Designing a minibinder against an NTF2 domain-containing protein

The target is an NTF2 domain-containing protein from Reduviidae.

Target sequence, possibly a single domain: MLTEIEKNWVSDLLKTLELDDLIELAKTCTSGAIQTSSTNDSINAILLHSPDIRSLLMRKKITRNVLFKYLHSRNISFPGNSEKSVLVDLVINFWNKACIAVDYQNEKKEASQIPQDHSLGRMAITFAEWVYNRINAIVLQDVNKQSNINNLEILKEEDFWCDAKLYVKLTQGSNVIADYSSEGSKECFALIRQICQEHSLLFSPNLCEEGTRGISEPHGVVLIMSCGTLHSANGRHCVGLYEQIFGLIKDPISDSNWKIKGSKLALRSQDVKCVPALPQENQLFLSID

Starting binder sequence: SSEKEQKIILLQVLVESGENMGKNFRVFAKNVVNKLAHYLRKYKDDPEFRKRLIREFIKEAKESLSEEQAKEFEEILKEKLS

Computed backbone of the complex, before any changes:
Amino acid sequence: MLTEIEKNWVSDLLKTLELDDLIELAKTCTSGAIQTSSTNDSINAILLHSPDIRSLLMRKKITRNVLFKYLHSRNISFPGNSEKSVLVDLVINFWNKACIAVDYQNEKKEASQIPQDHSLGRMAITFAEWVYNRINAIVLQDVNKQSNINNLEILKEEDFWCDAKLYVKLTQGSNVIADYSSEGSKECFALIRQICQEHSLLFSPNLCEEGTRGISEPHGVVLIMSCGTLHSANGRHCVGLYEQIFGLIKDPISDSNWKIKGSKLALRSQDVKCVPALPQENQLFLSID
Amino acid sequence: SSEKEQKIILLQVLVESGENMGKNFRVFAKNVVNKLAHYLRKYKDDPEFRKRLIREFIKEAKESLSEEQAKEFEEILKEKLS
């Protein structure tokens, strides 16, 4: 069944249909059991009797033109000859991205301070150095017995938004060894700590344009992408490569604090064959496979 | 400071990691030297720490790597800093 957030999105789209089309769609969604005569009643029936978003968006009354107009009203670009299934995927993708951003907007005023494109690279490098120093500190305090390393700044629960999401995938060759997810600031912090301590991991980011990038997203979201090498603090050797994406949203309480709303981390056990670099990605914030 | 010590320890781990890189050693060494160069730029206002970074890098290379690997690390560093 649709969630309350999904119902809001779908309702916005359905409001662009003519009343006659809504009545017929509601009849289709209810297998002819419910006859409606108003826009609101028709939309409610559709929302209550639709099993999922994709099946609803694929129904005949949700025409290619309806999807086209909706995407245009949201300033989403796409080829004019796109198939309906492609347009459906674009709408669903837009809603998934909006879900991440909306949670933060509900807690503060709209941020107008999106970094300039030429400064996003500097922000990305600053953030990557900052975050990985604090992640590495989790392990370095455990292994340092010869120097007086105390009071290292570590990554903290409050560096995440309270509803942050973290996904971690560990691979060796073509094999997925582990696939983790967590939700919540405490849980995201705990997952990072667990992975770093279990594997004695140190991160060495490639702090240059080829290895660290920032991209501005709508609704005050900044994406930071980082890659680099992974090392074992205990074995003191390279164990692989990583790629990570952070979704950051500015903390309204602090002028310069950006907190983690979401992150995807890929850890790959492999030999280093070249200087780690991010793929050339002109549309994206996210690399899709 | 503790943050500076963290960087020294990380640098030592990175240099030691070179021992088992085999044919990939030169690519890895360039990556490590790029990291050292970044720290040298960041700490341009602390000449004693900059000297310590270079000293610890060379010391660790000589202690943890073959003579050929240590020489190659030093050559890459000279190229990067010139």

Every structure and outcome here is computed by prediction, and no binding has been measured.

The first variant is V13I/E16W, in the binder's first helix. Val13 rests against target Leu202, His231 and Arg236, and Glu16 forms a salt bridge with that arginine. Taken together, the replacements appear to strongly disfavor predicted binding. The binder can no longer be placed reliably on the target. Added bulk or the lost charge pair could be responsible, and the starting design remains the parent sequence.

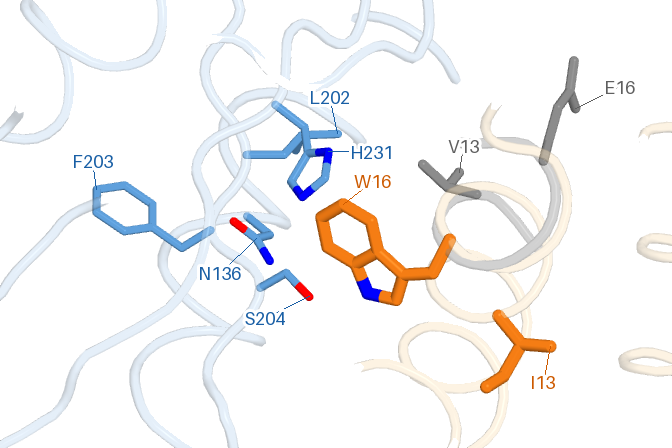
V13I/E16W, with the old binder overlaid on the new pose, old side chains in gray, new ones in orange, and target Asn136, Leu202, Phe203, Ser204 and His231 in blue. Only one of the repeated predictions is pictured each time, with dashes for its possible hydrogen bonds; a bond that most other predictions lack is treated as absent in the text.

I9V/L10Q alters the same helix, where Ile9 touches target Leu140, Asn144 and Ile149, and Leu10 meets target Leu202. Given this pair, predicted binding drops sharply. No dependable pose emerges. Shortening one hydrophobic side chain and making its neighbor polar plausibly leaves the target's nonpolar surface poorly covered.

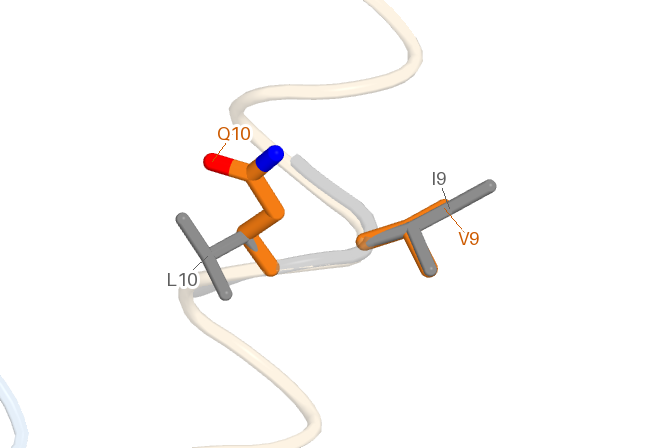
I9V/L10Q, with the old binder overlaid on the new pose and no target residues drawn.

N24S/N31D lies in the second helix. Binder Asn24 hydrogen-bonds to the backbone of target Val272, while Asn31 only grazes target Asn206, Val275 and Pro276. This variant is predicted to bind far more loosely. Its placement is uncertain, so contacts offer no explanation, although serine may be too short for the backbone bond and aspartate may be costly to bury.

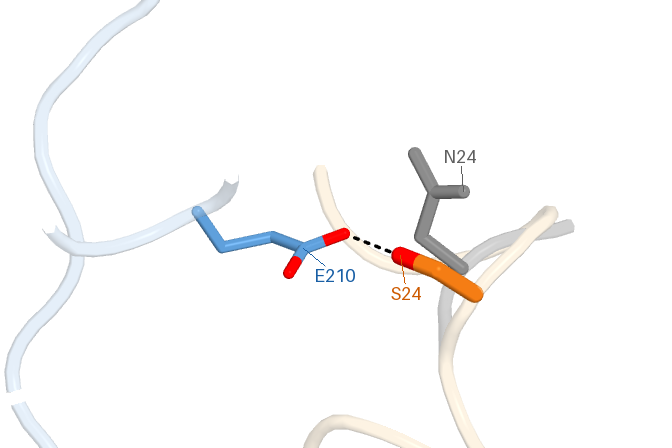
N24S and target Glu210, with the old binder overlaid on the new pose.

S2G/H38Y changes both helices. Ser2 hydrogen-bonds to the backbone of target Asn150, and His38 hydrogen-bonds to target Glu129 while lying against it and Leu207. With these replacements, predicted binding improves. Tyr38 keeps the histidine's contacts and also reaches target Ile125, whereas Gly2 gives up its bond. The larger ring probably fills this site better, though neither replacement is tested alone. This variant becomes the parent sequence.

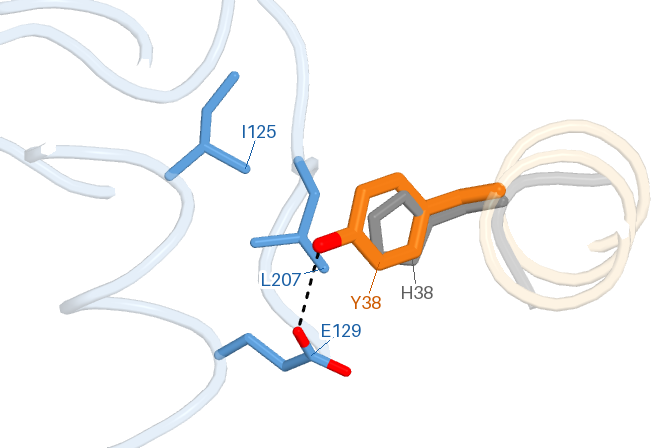
H38Y beside target Ile125, Glu129 and Leu207.

E16R/Y38H replaces the glutamate paired with target Arg236 and the tyrosine touching target Ile125, Glu129 and Leu207. The likely reading is a large loss in predicted affinity. Arg16 hardly reaches Arg236, and His38 lacks the Ile125 contact. Charge repulsion and reduced packing may both contribute, despite a new salt bridge from binder Glu19 to target Arg236.

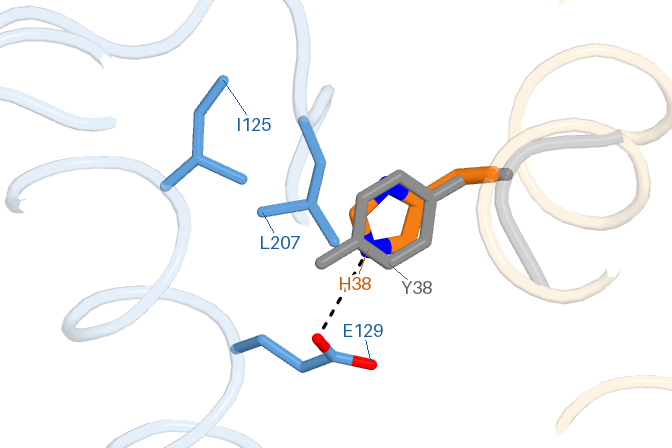
Y38H beside target Ile125, Glu129 and Leu207.

Next comes S17E/F28Y/Y38W. Ser17 hydrogen-bonds to target His231 and the Cys238 backbone, Phe28 leans on that same histidine, and Tyr38 occupies the site around target Glu129. As a set, these replacements appear to weigh heavily against predicted binding. There is no trustworthy pose. Glutamate may not fit where the small serine sits, but the effects cannot be separated.

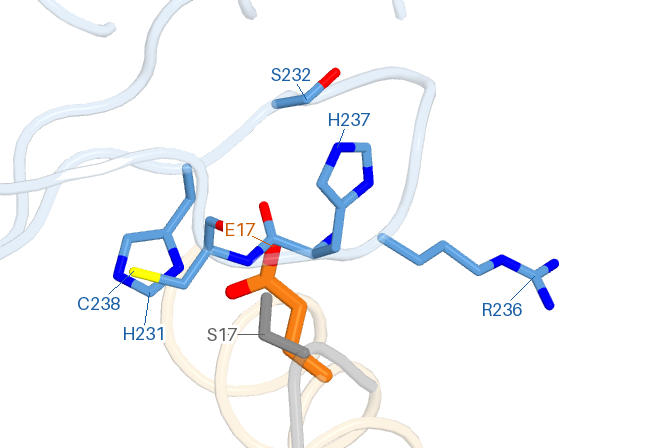
S17E among target His231, Ser232, Arg236, His237 and Cys238.

In V13H/Y39N, the outgoing valine contacts target Leu202 and Arg236, and the tyrosine brushes target Glu129 and Asn133. Modelled binding falls steeply, and the binder's position becomes unclear. Both variants that alter Val13 fare badly, suggesting a need for a compact nonpolar residue, although each carries a second replacement.

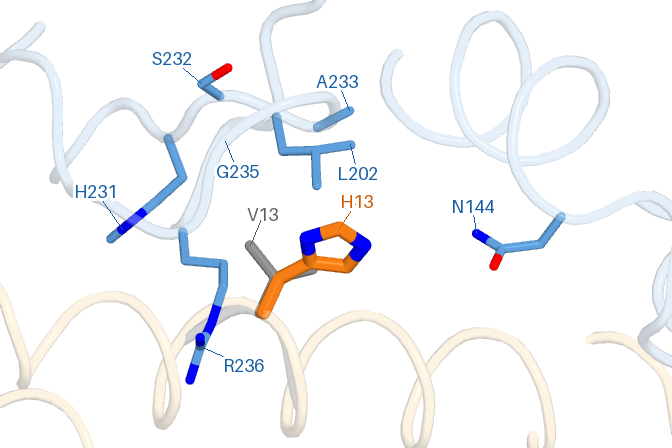
V13H with nearby target residues including Leu202, His231 and Arg236.

Q12R/N31Y changes two lightly engaged residues: Gln12 near target Arg236, and Asn31 near target Asn206, Thr229, Val275 and Pro276. This variant is predicted to bind more tightly. Tyr31 hydrogen-bonds to the target backbone at Ser204 and Asn206 and lies against Asn206, Thr229 and Pro276. Arg12 brings a like charge near Arg236, and binder Asn24 loses its backbone bond. A ring filling unused space is thus the likelier source of the gain, though it is not isolated. Both replacements are carried forward.

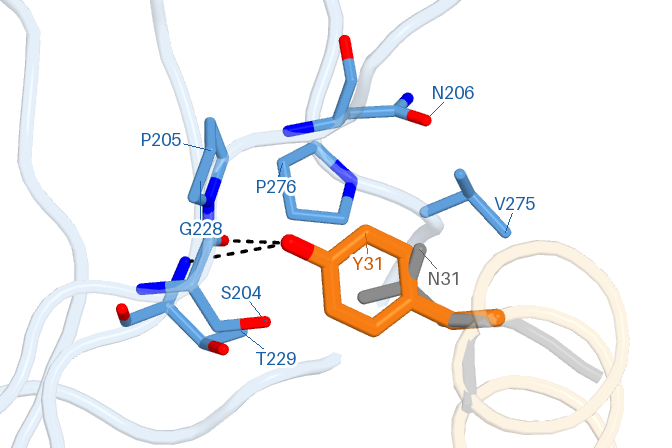
N31Y with target residues including Ser204, Asn206, Thr229 and Pro276.

E3S/E16S removes two negative charges. Glu3 makes only glancing contact with target Asn133 and Leu152, while Glu16 pairs with target Arg236. With both serines, predicted binding holds steady. Ser3 has no lasting contact, and Ser16 hydrogen-bonds to the Arg236 backbone, perhaps making up for the salt bridge. The parent sequence is unchanged.

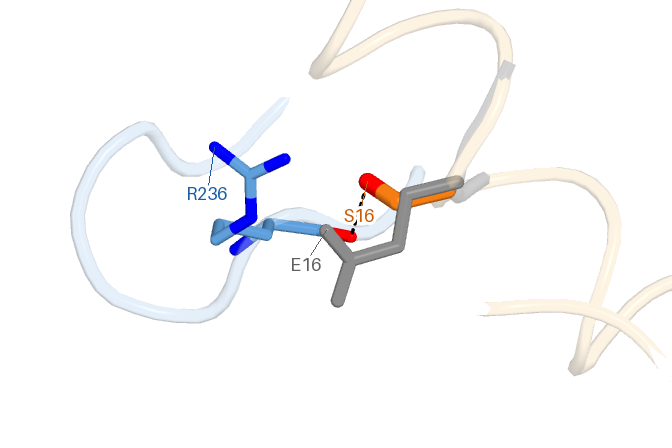
E16S beside target Arg236.

In E19R/F28Y/K35Q, Glu19 starts with no consistent partner, Phe28 touches target His231, and Lys35 rests on target Ser204 while bonding to the Pro205 backbone. The prediction points to a probable gain in affinity. Arg19 hydrogen-bonds to the backbone of target Gly235, Tyr28 keeps the histidine contact, and Gln35 adds a hydrogen bond to Ser204 while retaining the one to Pro205. Binder Tyr39 also settles against target Glu129. The added hydrogen bonds may explain the gain, and all three replacements enter the parent sequence.

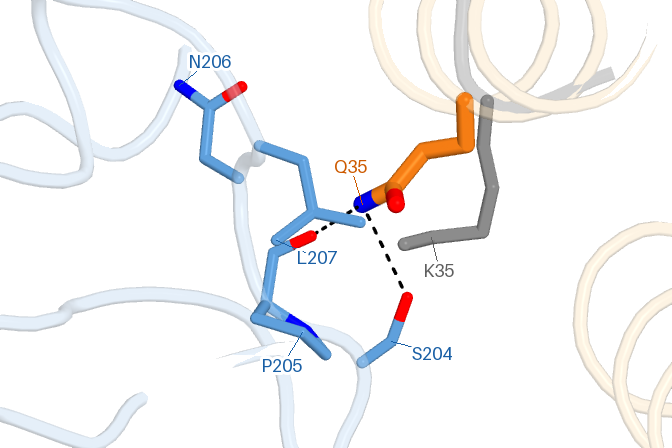
K35Q beside target Ser204, Pro205, Asn206 and Leu207.

E16S/R19K alters the binder's partners for target Arg236 and Gly235. Taken together, the replacements appear neutral for predicted binding. Ser16 again bonds to the Arg236 backbone, Lys19 finds no regular partner, and binder Tyr31 gains contact with target Val275. The Gly235 bond seems dispensable in this setting. Neither replacement is kept.

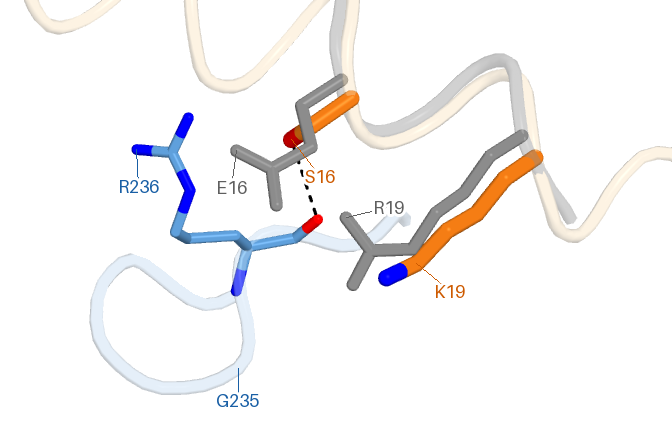
E16S/R19K beside target Gly235 and Arg236.

Y31R/Q35N returns to the second helix. Tyr31 bonds to the backbone of target Ser204 and Thr229 and touches Asn206 and Pro276, while Gln35 bonds to target Ser204 and Pro205. Given this pair, computed binding drops. Arg31 still bonds to Ser204 and Thr229 but loses Pro276, and Asn35 trades Ser204 for target Leu207. Binder Met21 and Asn24 both leave target Val272. Hydrogen bonds remain plentiful, so lost packing is a plausible cause.

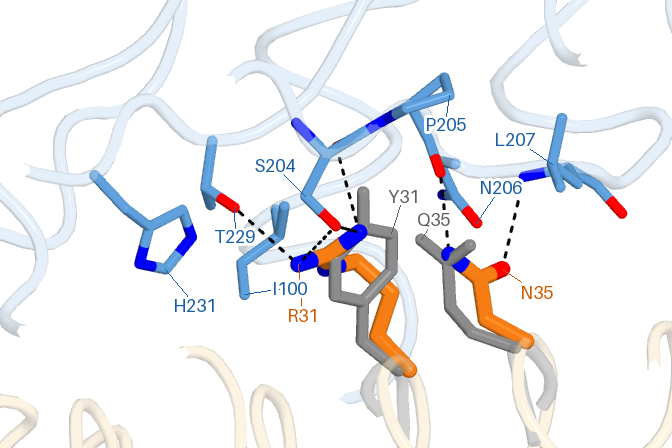
Y31R/Q35N near target Ser204, Pro205, Asn206, Leu207 and Thr229, with the old binder overlaid on the new pose.

E16A/Y39I replaces the glutamate bridging to target Arg236 and the tyrosine resting on target Glu129. This variant is expected to bind much like the parent sequence, which is retained. Ala16 still touches Arg236, Ile39 makes no persistent contact, and binder Ile9 picks up target Leu140 and Asn144. Neither the salt bridge nor the Tyr39 ring seems essential.

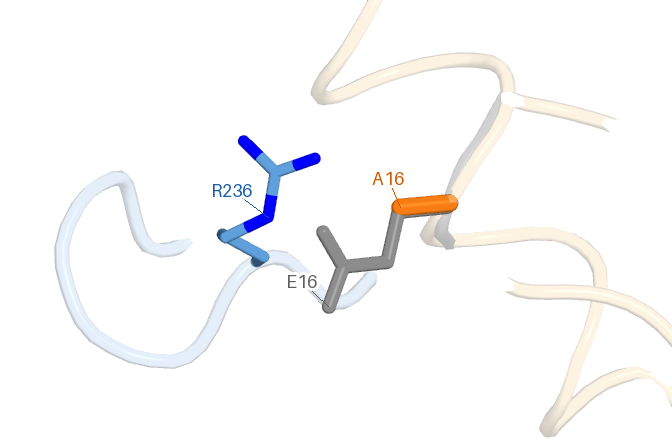
E16A beside target Arg236, with the old binder overlaid on the new pose.

E16R/Y31R changes the same glutamate along with the tyrosine lying against target Asn206, Thr229 and Pro276. With the two arginines, predicted binding weakens greatly. Arg16 sits against the like-charged target Arg236, Arg31 contacts target Ser204, Thr229 and Pro276, and binder Gln35 loses its Pro205 bond. Since serine and alanine are tolerated at position 16, repulsion is a likelier cause than the missing salt bridge. A flexible arginine may also substitute poorly for the ring at 31, even when it reaches Pro276.

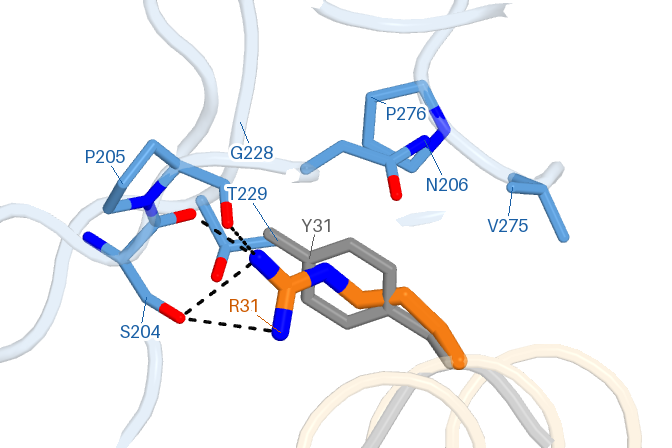
Y31R with target residues including Ser204, Asn206, Thr229 and Pro276.

In E3S/L10R/E16S, Glu3 starts near the like-charged target Glu129, Leu10 against target Leu202, and Glu16 paired with target Arg236. The likely reading is a loss in predicted affinity. The serines behave as before, while Arg10 leaves Leu202 to hydrogen-bond with target Ser204 and the Pro205 backbone. Binder Gln35 and Arg19 lose their bonds to the target backbone. Because E3S/E16S is neutral on an earlier parent sequence, L10R is the probable cause, perhaps by sacrificing hydrophobic contact and competing with Gln35.

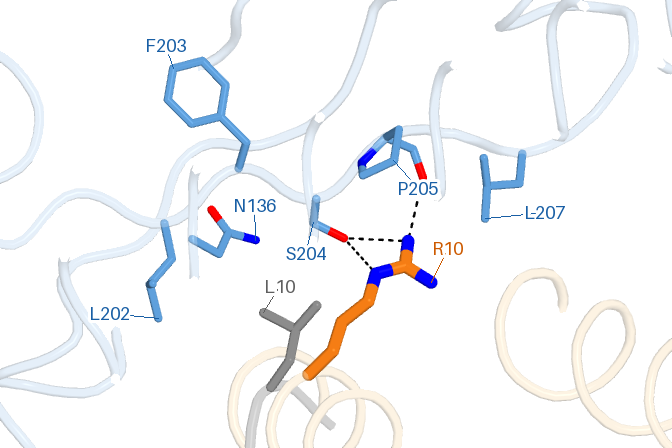
L10R with target residues including Leu202, Ser204 and Pro205.

The best design overall carries S2G/Q12R/E19R/F28Y/N31Y/K35Q/H38Y. It is predicted to bind far better than the starting binder, with a confidently modelled interface.

Final binder sequence: SGEKEQKIILLRVLVESGRNMGKNFRVYAKYVVNQLAYYLRKYKDDPEFRKRLIREFIKEAKESLSEEQAKEFEEILKEKLS

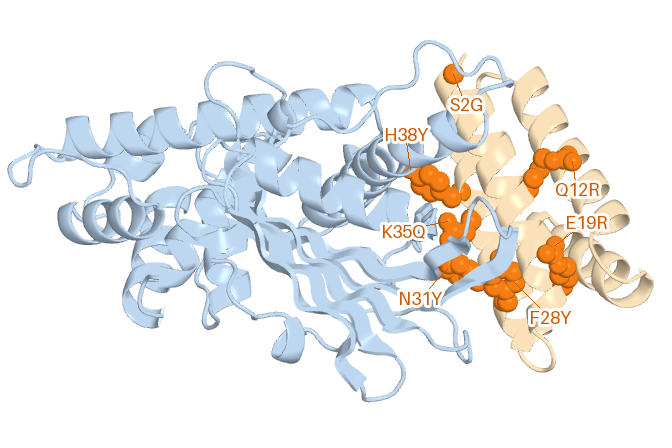
The whole final complex, with the target in pale blue, the binder in pale orange, and side chains that differ from the start as orange spheres.

On the binder's first helix, the predictions favor keeping nonpolar Ile9, Leu10, Val13 and Leu14 against the target surface formed by Ile149, Leu202 and His231. They also favor keeping the small, hydrogen-bonding Ser17 beside target His231 and Cys238. Binder Gln6 bonds to the backbone of target Asn133, though it, like Leu14, is never varied. Position 16 accepts glutamate, serine or alanine.

On the second helix, the predictions favor side chains that both pack and hydrogen-bond: tyrosine at 31, against target Asn206, Thr229 and Pro276, and tyrosine at 38, against target Ile125, Glu129 and Leu207. The best design supports these with an aromatic ring at 28, a glutamine at 35 that bonds to target Ser204 and Pro205, and Lys42 paired with target Glu129.

The predictions argue against arginine at binder positions 10, 16 and 31, a polar residue at 10, and larger side chains at 13 or 17. Every variant combines replacements, so these preferences for individual positions remain inferences.